# Tuning a nanobody against an Hsp90 ATPase activator homologue domain

The target is the Activator of Hsp90 ATPase homologue 1/2-like C-terminal domain-containing protein from Pilimelia: MTPYGTGPAPAPLLHTVTVARPPDVTFALFTGGFGRWWPLSTHSVGGPRAVAVRLGDSVGGQVVEAVADGPPVLWGTVTVWDPPYRVAFSWHPGTPEPEATYVEVTFTRVDAATEVTLRHAGWANRPDGPAARERYARDWPLVLDHFTRACAAADARQ

The starting nanobody, numbered sequentially along its chain: QVQLVESGGGLVQAGGSLRLSCAASGRTSSIYAMGWFRQAQGKEREFVATILLDDGSTYYTNSVKGRFTISRDDATNTVYLQMNSLKPEDTAIYYCAASLQSMFGNPEYPSQYNYWGQGTQVTVSS

Predicted complex (target, then binder):
Amino acid sequence: MTPYGTGPAPAPLLHTVTVARPPDVTFALFTGGFGRWWPLSTHSVGGPRAVAVRLGDSVGGQVVEAVADGPPVLWGTVTVWDPPYRVAFSWHPGTPEPEATYVEVTFTRVDAATEVTLRHAGWANRPDGPAARERYARDWPLVLDHFTRACAAADARQ
Amino acid sequence: QVQLVESGGGLVQAGGSLRLSCAASGRTSSIYAMGWFRQAQGKEREFVATILLDDGSTYYTNSVKGRFTISRDDATNTVYLQMNSLKPEDTAIYYCAASLQSMFGNPEYPSQYNYWGQGTQVTVSS
Repeated sequence: MTPYGTGPAPAPLLHTVTVARPPDVTFALFTGGFGRWWPLSTHSVGGPRAVAVRLGDSVGGQVVEAVADGPPVLWGTVTVWDPPYRVAFSWHPGTPEPEATYVEVTFTRVDAATEVTLRHAGWANRPDGPAARERYARDWPLVLDHFTRACAAADARQ
Repeated sequence: QVQLVESGGGLVQAGGSLRLSCAASGRTSSIYAMGWFRQAQGKEREFVATILLDDGSTYYTNSVKGRFTISRDDATNTVYLQMNSLKPEDTAIYYCAASLQSMFGNPEYPSQYNYWGQGTQVTVSS
């Protein structure tokens, strides 16, 4: 039952990339390496003040942005931690926590590679759900391009 | 630092039109969105319209849809609000605002906007 909406909730976003790494390496790069690949200069709450971001490594861990001269900015909280297969977290950067959406990332072995699928749902929680979904639909591929480049660079060291 | 300067306000009869302009100067390459808010006497500032500068997407509050159009001129870093079919309830001070945030936040929230103009008065007489 959706007591606040009059139409169907906007559909989840799905984005899939394939990287030439096994799932355990890919999961570690996505999660432990989050602050190294995330494009913080263009995708942050703090903008010029944003200095770091990290993804916690357990259920209840924070997805959190450090800012210069201010308190940390919470983006979300880890809800699933199942290495190397799956990580999920609530998602509300720049919005109040009750308006959180939900991101799930799965890591599936395909031969010697990993298929990484990002699912972003819960748009009915946002008062601007359809519009927010459109902004994320545009930007997730740009953000994930940074991740795929980080995965490729790690391979080049081998 | 970004500076925002509004112009184009004034007095107009109901049913009339006005075009507001907002010129941005300073470090404008970092601006993600520019928008308009308004504040009627004795009321809180409310969202009117916003345009995203990277892809031109637009957002409007429901009471102005079909009557107001936000647009941009990238060459001059200027954003316009074309206001048609004006009503007395559109009377307010109109503020230009600029945001540095990307896909994050909500363009309807004043807290998303880092820079504000001085405001321009729009008065719609019946």

All structures and binding changes here are computer predictions, not measurements.

## Trial 1

What do the binder changes D54P, Y59N, Q101N and S102D mean for predicted target engagement? Probably much weaker engagement. In CDR2, D54 forms a salt bridge with target R138, and Y59 rests on target A131 and R135. In CDR3, Q101 grazes target S44 and V45, while S102 sits against target H43. The variant has no reliable pose, and no single change can be blamed.

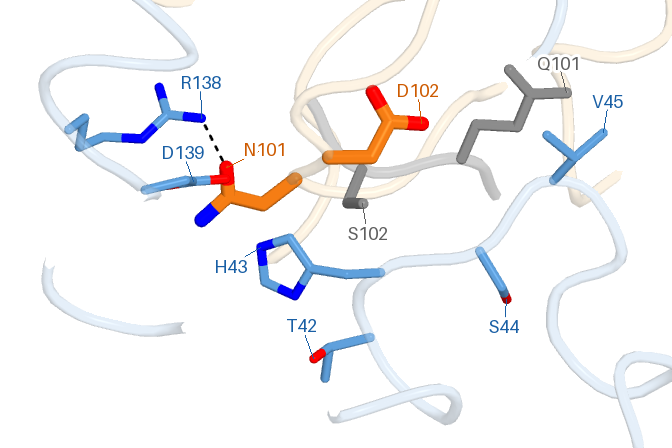
Binder S102D and Q101N near target T42, H43, S44 and V45, with old side chains gray, new ones orange and target residues blue. Here and below, any dashes link polar atoms that lie close in one sampled model; a bond that most other predictions lack is treated as absent in the text.

## Trial 2

Is a variant with G105Y and N106F expected to bind less or more avidly than the current lead? Far less avidly. G105 hydrogen-bonds through its backbone to target P93, R126 and R135, and N106 brushes the target loops nearby. The variant cannot be placed confidently, perhaps because two aromatic rings crowd this close approach.

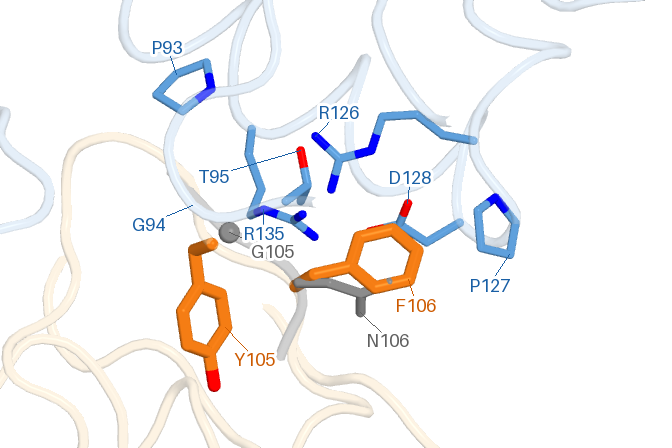
N106F and G105Y laid onto the earlier pose, near target P93, R126, D128 and R135.

## Trial 3

Which way does predicted binding move with D54E, S102P, F104I and Y109H? Sharply downward, with no dependable pose. Besides altering the contacts with target R138 and H43, these changes replace two rings. F104 nestles among target W38, H43, S44, V45, W75, W91, P93 and Y136. Y109 lies against target T95, P96 and E99, hydrogen-bonding to the last. The four effects cannot be separated.

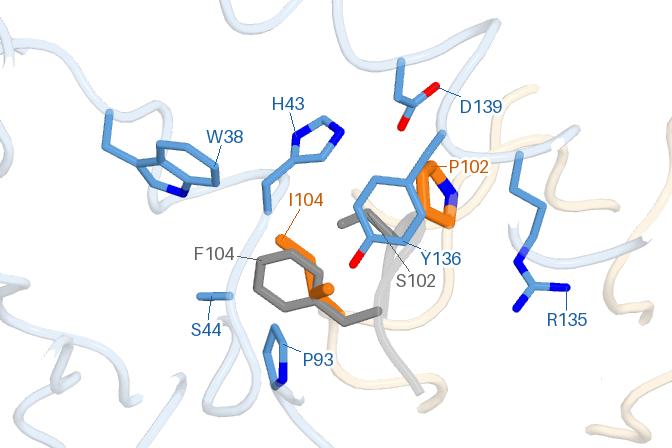
F104I and S102P near target W38, H43, P93 and Y136.

## Trial 4

What consequence would you predict for Q101R with Y109H? Probably much weaker engagement, and the pose becomes uncertain. Arginine brings length and charge to a site that only skims target S44 and V45. Histidine is shorter than tyrosine and may fail to reach target E99.

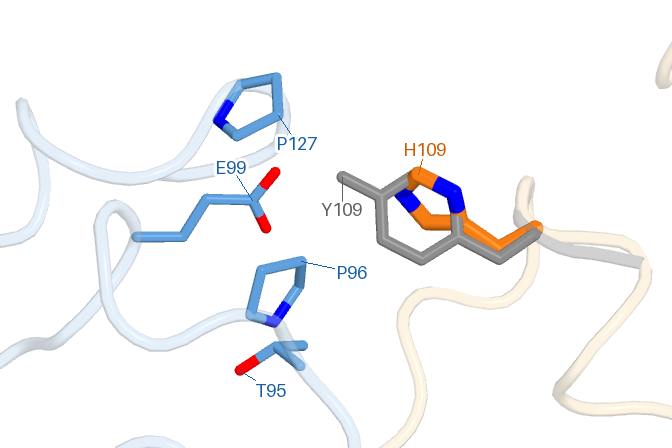
Y109H laid onto the earlier pose, near target T95, P96 and E99.

## Trial 5

Should Q101R alone bind less or more avidly than the current lead? Less avidly, the prediction says. R101 now leans on target V45, but binder L52 loses its contact with target R135, so the long side chain may shift the binder. The decline is milder than in trial 4, suggesting that Y109H adds harm there.

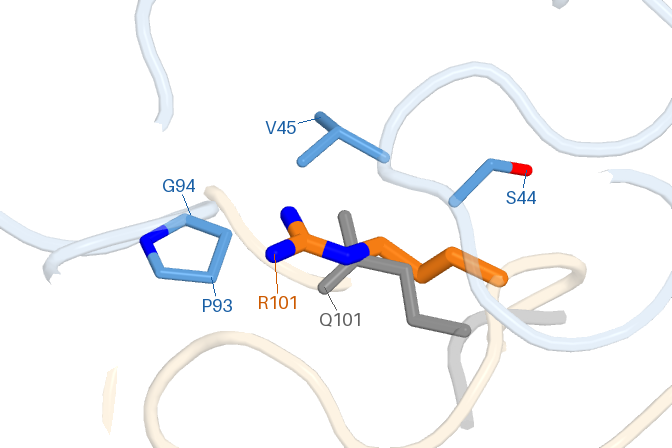
Q101R near target S44, V45, P93 and G94.

## Trial 6

In which direction does S102D take modelled binding? Steeply downward, leaving no trustworthy pose. The small, neutral serine fits against target H43. Aspartate may be too large there, or its charge may be unwelcome near target D139. This change alone could account for trial 1.

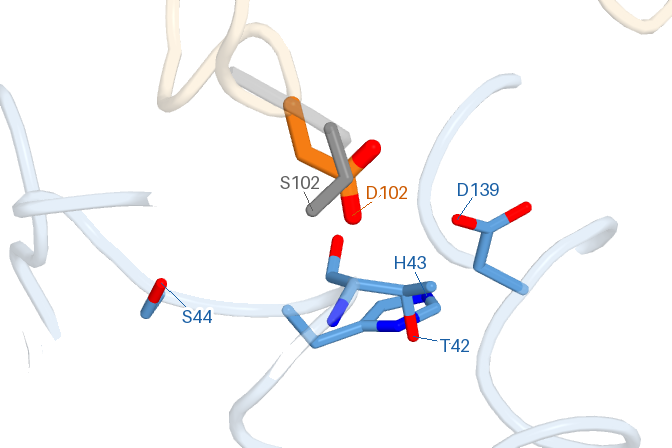
S102D laid onto the earlier pose, near target T42, H43, S44 and D139.

## Trial 7

How do D55Q, L100Y, G105L and Y109W affect predicted engagement? It probably weakens greatly, and no convincing pose emerges. D55Q removes a charge that pairs with target R138. The other changes add bulk where L100 meets target P48, G105 meets target P93 and Y109 meets target P96. As in trial 2, a side chain at 105 may not fit, though neither trial isolates it.

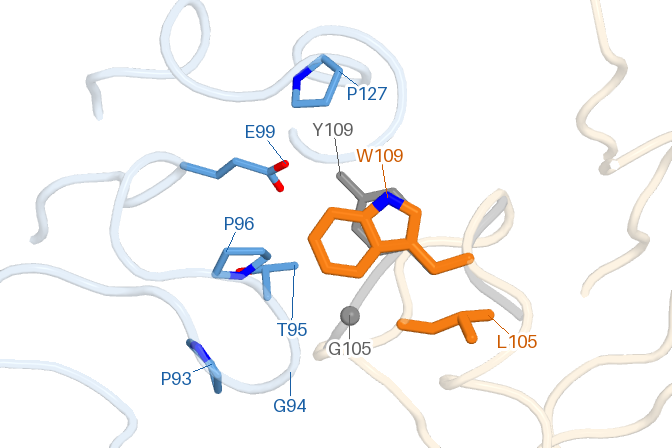
Y109W and G105L laid onto the earlier pose, near target P93, T95, P96 and E99.

## Trial 8

Would you expect L52I, M103A, N106S and P107V to make binding less or more avid? Far less avid in the prediction, which finds no firm pose. L52 and P107 both press on target R135, and N106 touches it lightly. M103 spans target H43, R135, Y136 and D139, a reach that alanine lacks. Disturbing so many neighbors of one target arginine may be the cause.

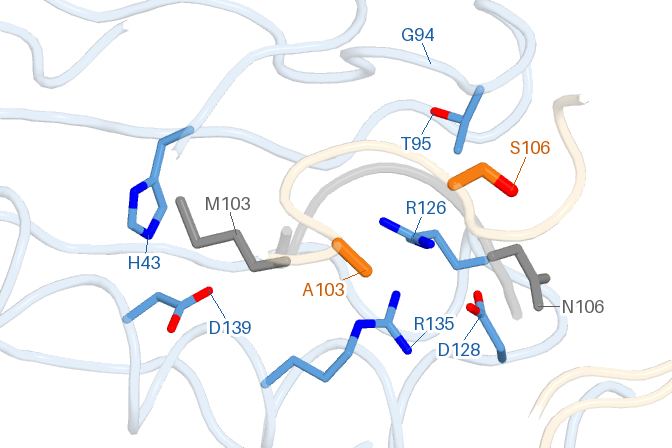
N106S and M103A near target H43, D128, R135 and D139.

## Trial 9

Where does computed binding go with L100V? Upward. Valine keeps leucine's nonpolar contact with target P48, and binder Q101 gains one with target G47. The shorter side chain may let CDR3 settle closer to this target loop. L100V is carried forward in the current lead.

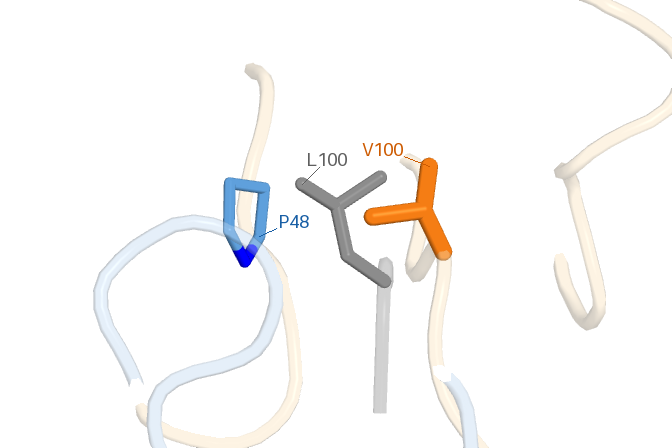
L100V beside target P48.

## Trial 10

What is the predicted effect of F104G, N106S, Y109N and Q112R on engagement? Probably a severe weakening, with the pose left unresolved. N106 touches the target only lightly, and Q112 has no lasting contact. The likelier causes are glycine emptying the aromatic pocket around 104 and asparagine removing the ring that covers target T95 and P96.

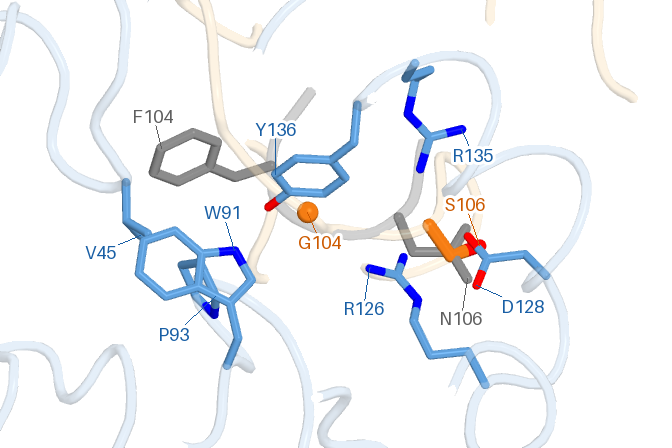
F104G and N106S near target W91, P93, D128 and Y136.

## Trial 11

Is binding modelled as less or more avid with N106S, Y109S, S111D and Q112R? Far less avid, again without a reliable pose. S111D puts a charge where serine grazes target G94, and Q112R adds another at a position without steady contact. Serine at 109 is probably too short to bond with target E99, but its share of the loss is unclear.

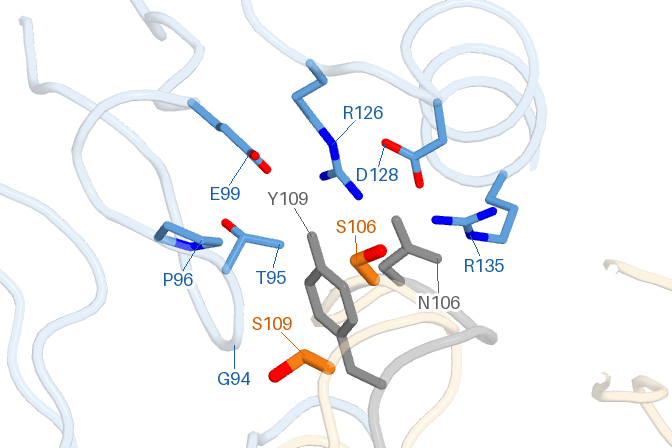
N106S and Y109S near target T95, P96, E99 and D128.

## Trial 12

Which way do D54S and Q101V move predicted binding? Upward. Position 54 gives up its salt bridge to target R138. V101 keeps glutamine's contact with target T42 but loses the contact with G47 and the hydrogen bond to V45's backbone. Binder P107 also leaves target R135. These losses do not explain the gain, and neither change can claim it alone. Both enter the current lead.

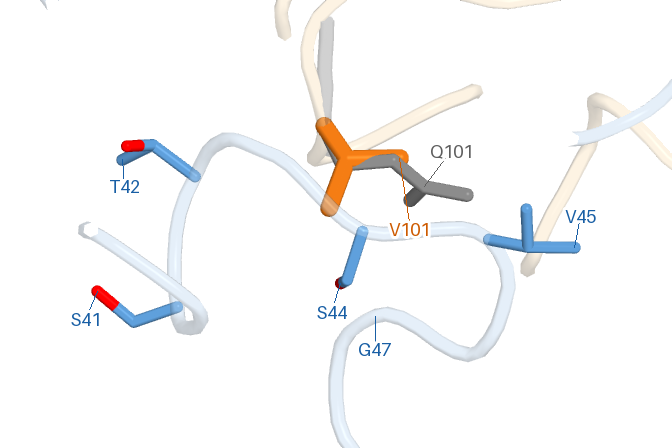
Q101V near target T42, V45 and G47.

## Trial 13

What should N106S with Y109S do to engagement? Weaken it greatly, according to the prediction. In the current lead, N106 hydrogen-bonds to target D128, which S106 only grazes. S109 loses tyrosine's packing on target T95, P96 and E99, along with the hydrogen bond to E99. Both serines appear to fall short of their partners here.

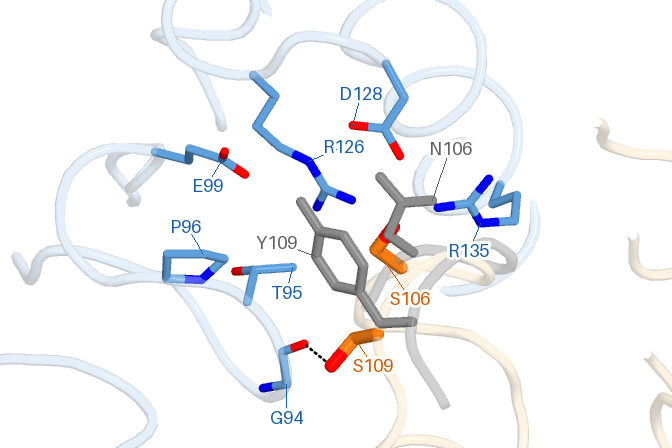
N106S and Y109S near target T95, P96, E99 and D128.

## Trial 14

Do S54E and F104Y make predicted binding less or more avid? It stays about equally avid. E54 restores a salt bridge to target R138. Y104 keeps target S44 and P93 and picks up V45 and G94, but loses W38, H43, W75 and W91, perhaps because its hydroxyl suits the pocket poorly. The effects may cancel or both be small, and neither change is kept.

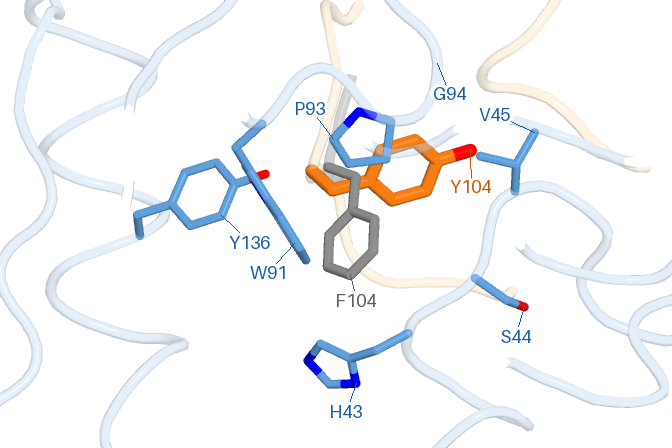
F104Y near target S44, V45, W91, P93 and G94.

## Trial 15

In which direction does computed binding move with S54D, F104I, S111N and N114H? Upward. The restored D54 makes no steady contact. I104 loses the target tryptophans but still lies against H43, S44 and P93 and bonds through its backbone to Y136.

N111 and H114 turn glancing contacts into hydrogen bonds, to the backbones of target G94 and V45 respectively, and H114 also rests on G47 and P48. These additions plausibly drive the gain, though neither is tested alone. All four changes join the current lead, so F104I, part of the loss in trial 3, is tolerated in this setting.

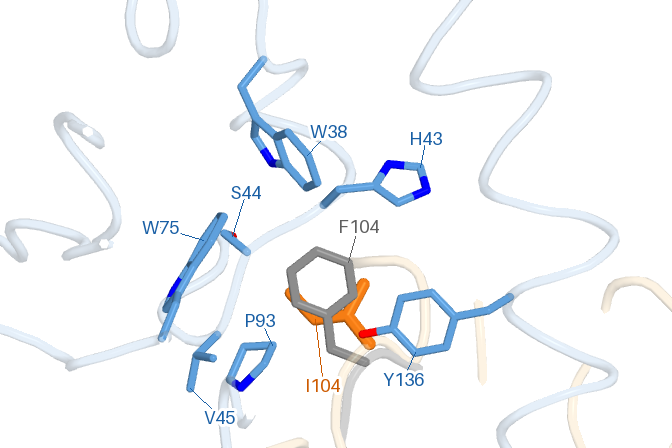
F104I near target H43, S44, P93 and Y136.

## Trial 16

What consequence do Y32F and N106S have for predicted engagement? Probably little or none. In CDR1, position 32 loses a faint contact with target T42, while S106 preserves the hydrogen bond to target D128. Binder I104 and N111 gain contacts with target W75 and V45, respectively. Serine seems acceptable at 106 here, which points to Y109S as the main cause in trial 13. Neither change is kept.

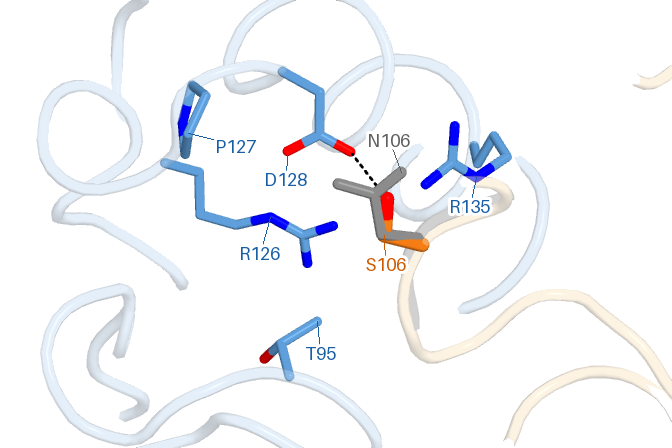
N106S near target R126, D128 and R135.

## What the predictions favor

The best design comes from trial 15 and is predicted, with a confident pose, to bind far better than the start. It carries L100V, Q101V, F104I, S111N and N114H, with position 54 back to aspartate.

Its sequence is: QVQLVESGGGLVQAGGSLRLSCAASGRTSSIYAMGWFRQAQGKEREFVATILLDDGSTYYTNSVKGRFTISRDDATNTVYLQMNSLKPEDTAIYYCAASVVSMIGNPEYPNQYHYWGQGTQVTVSS

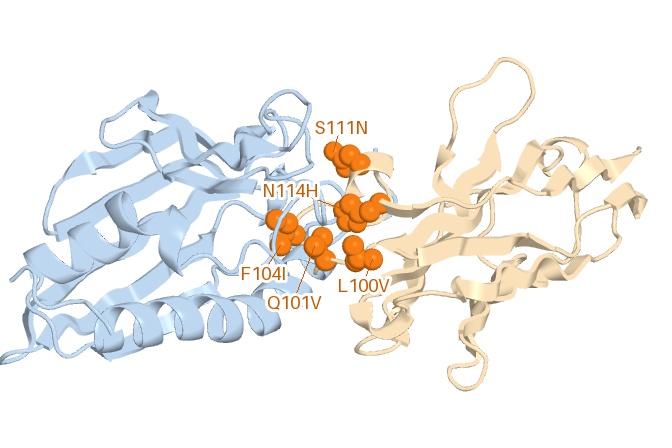
The final complex, with the target pale blue, the binder pale orange and side chains that differ from the start as orange spheres.

CDR3 carries most of the interface. The predictions favor compact nonpolar residues at binder positions 100 and 101, against target P48 and T42, and serine at 102, against target H43. Position 104 suits a sizable hydrophobic side chain, which need not be aromatic. M103, G105 and P107 gather around target R135, while asparagine or serine at 106 can bond to target D128.

Tyrosine is favored at 109, where it covers target T95 and P96 and bonds to E99. N111 and H114 supply polar groups for the target's exposed loop backbone. In CDR2, D55 pairs with target R138 and Y59 meets target A131 and R135, whereas a salt bridge from 54 appears dispensable.

The clearest things to avoid are aspartate at 102 and arginine at 101, each predicted to weaken binding on its own. Replacing Y109, adding bulk at 105 and stripping the side chain from 104 also look unfavorable, although that evidence comes from combined changes.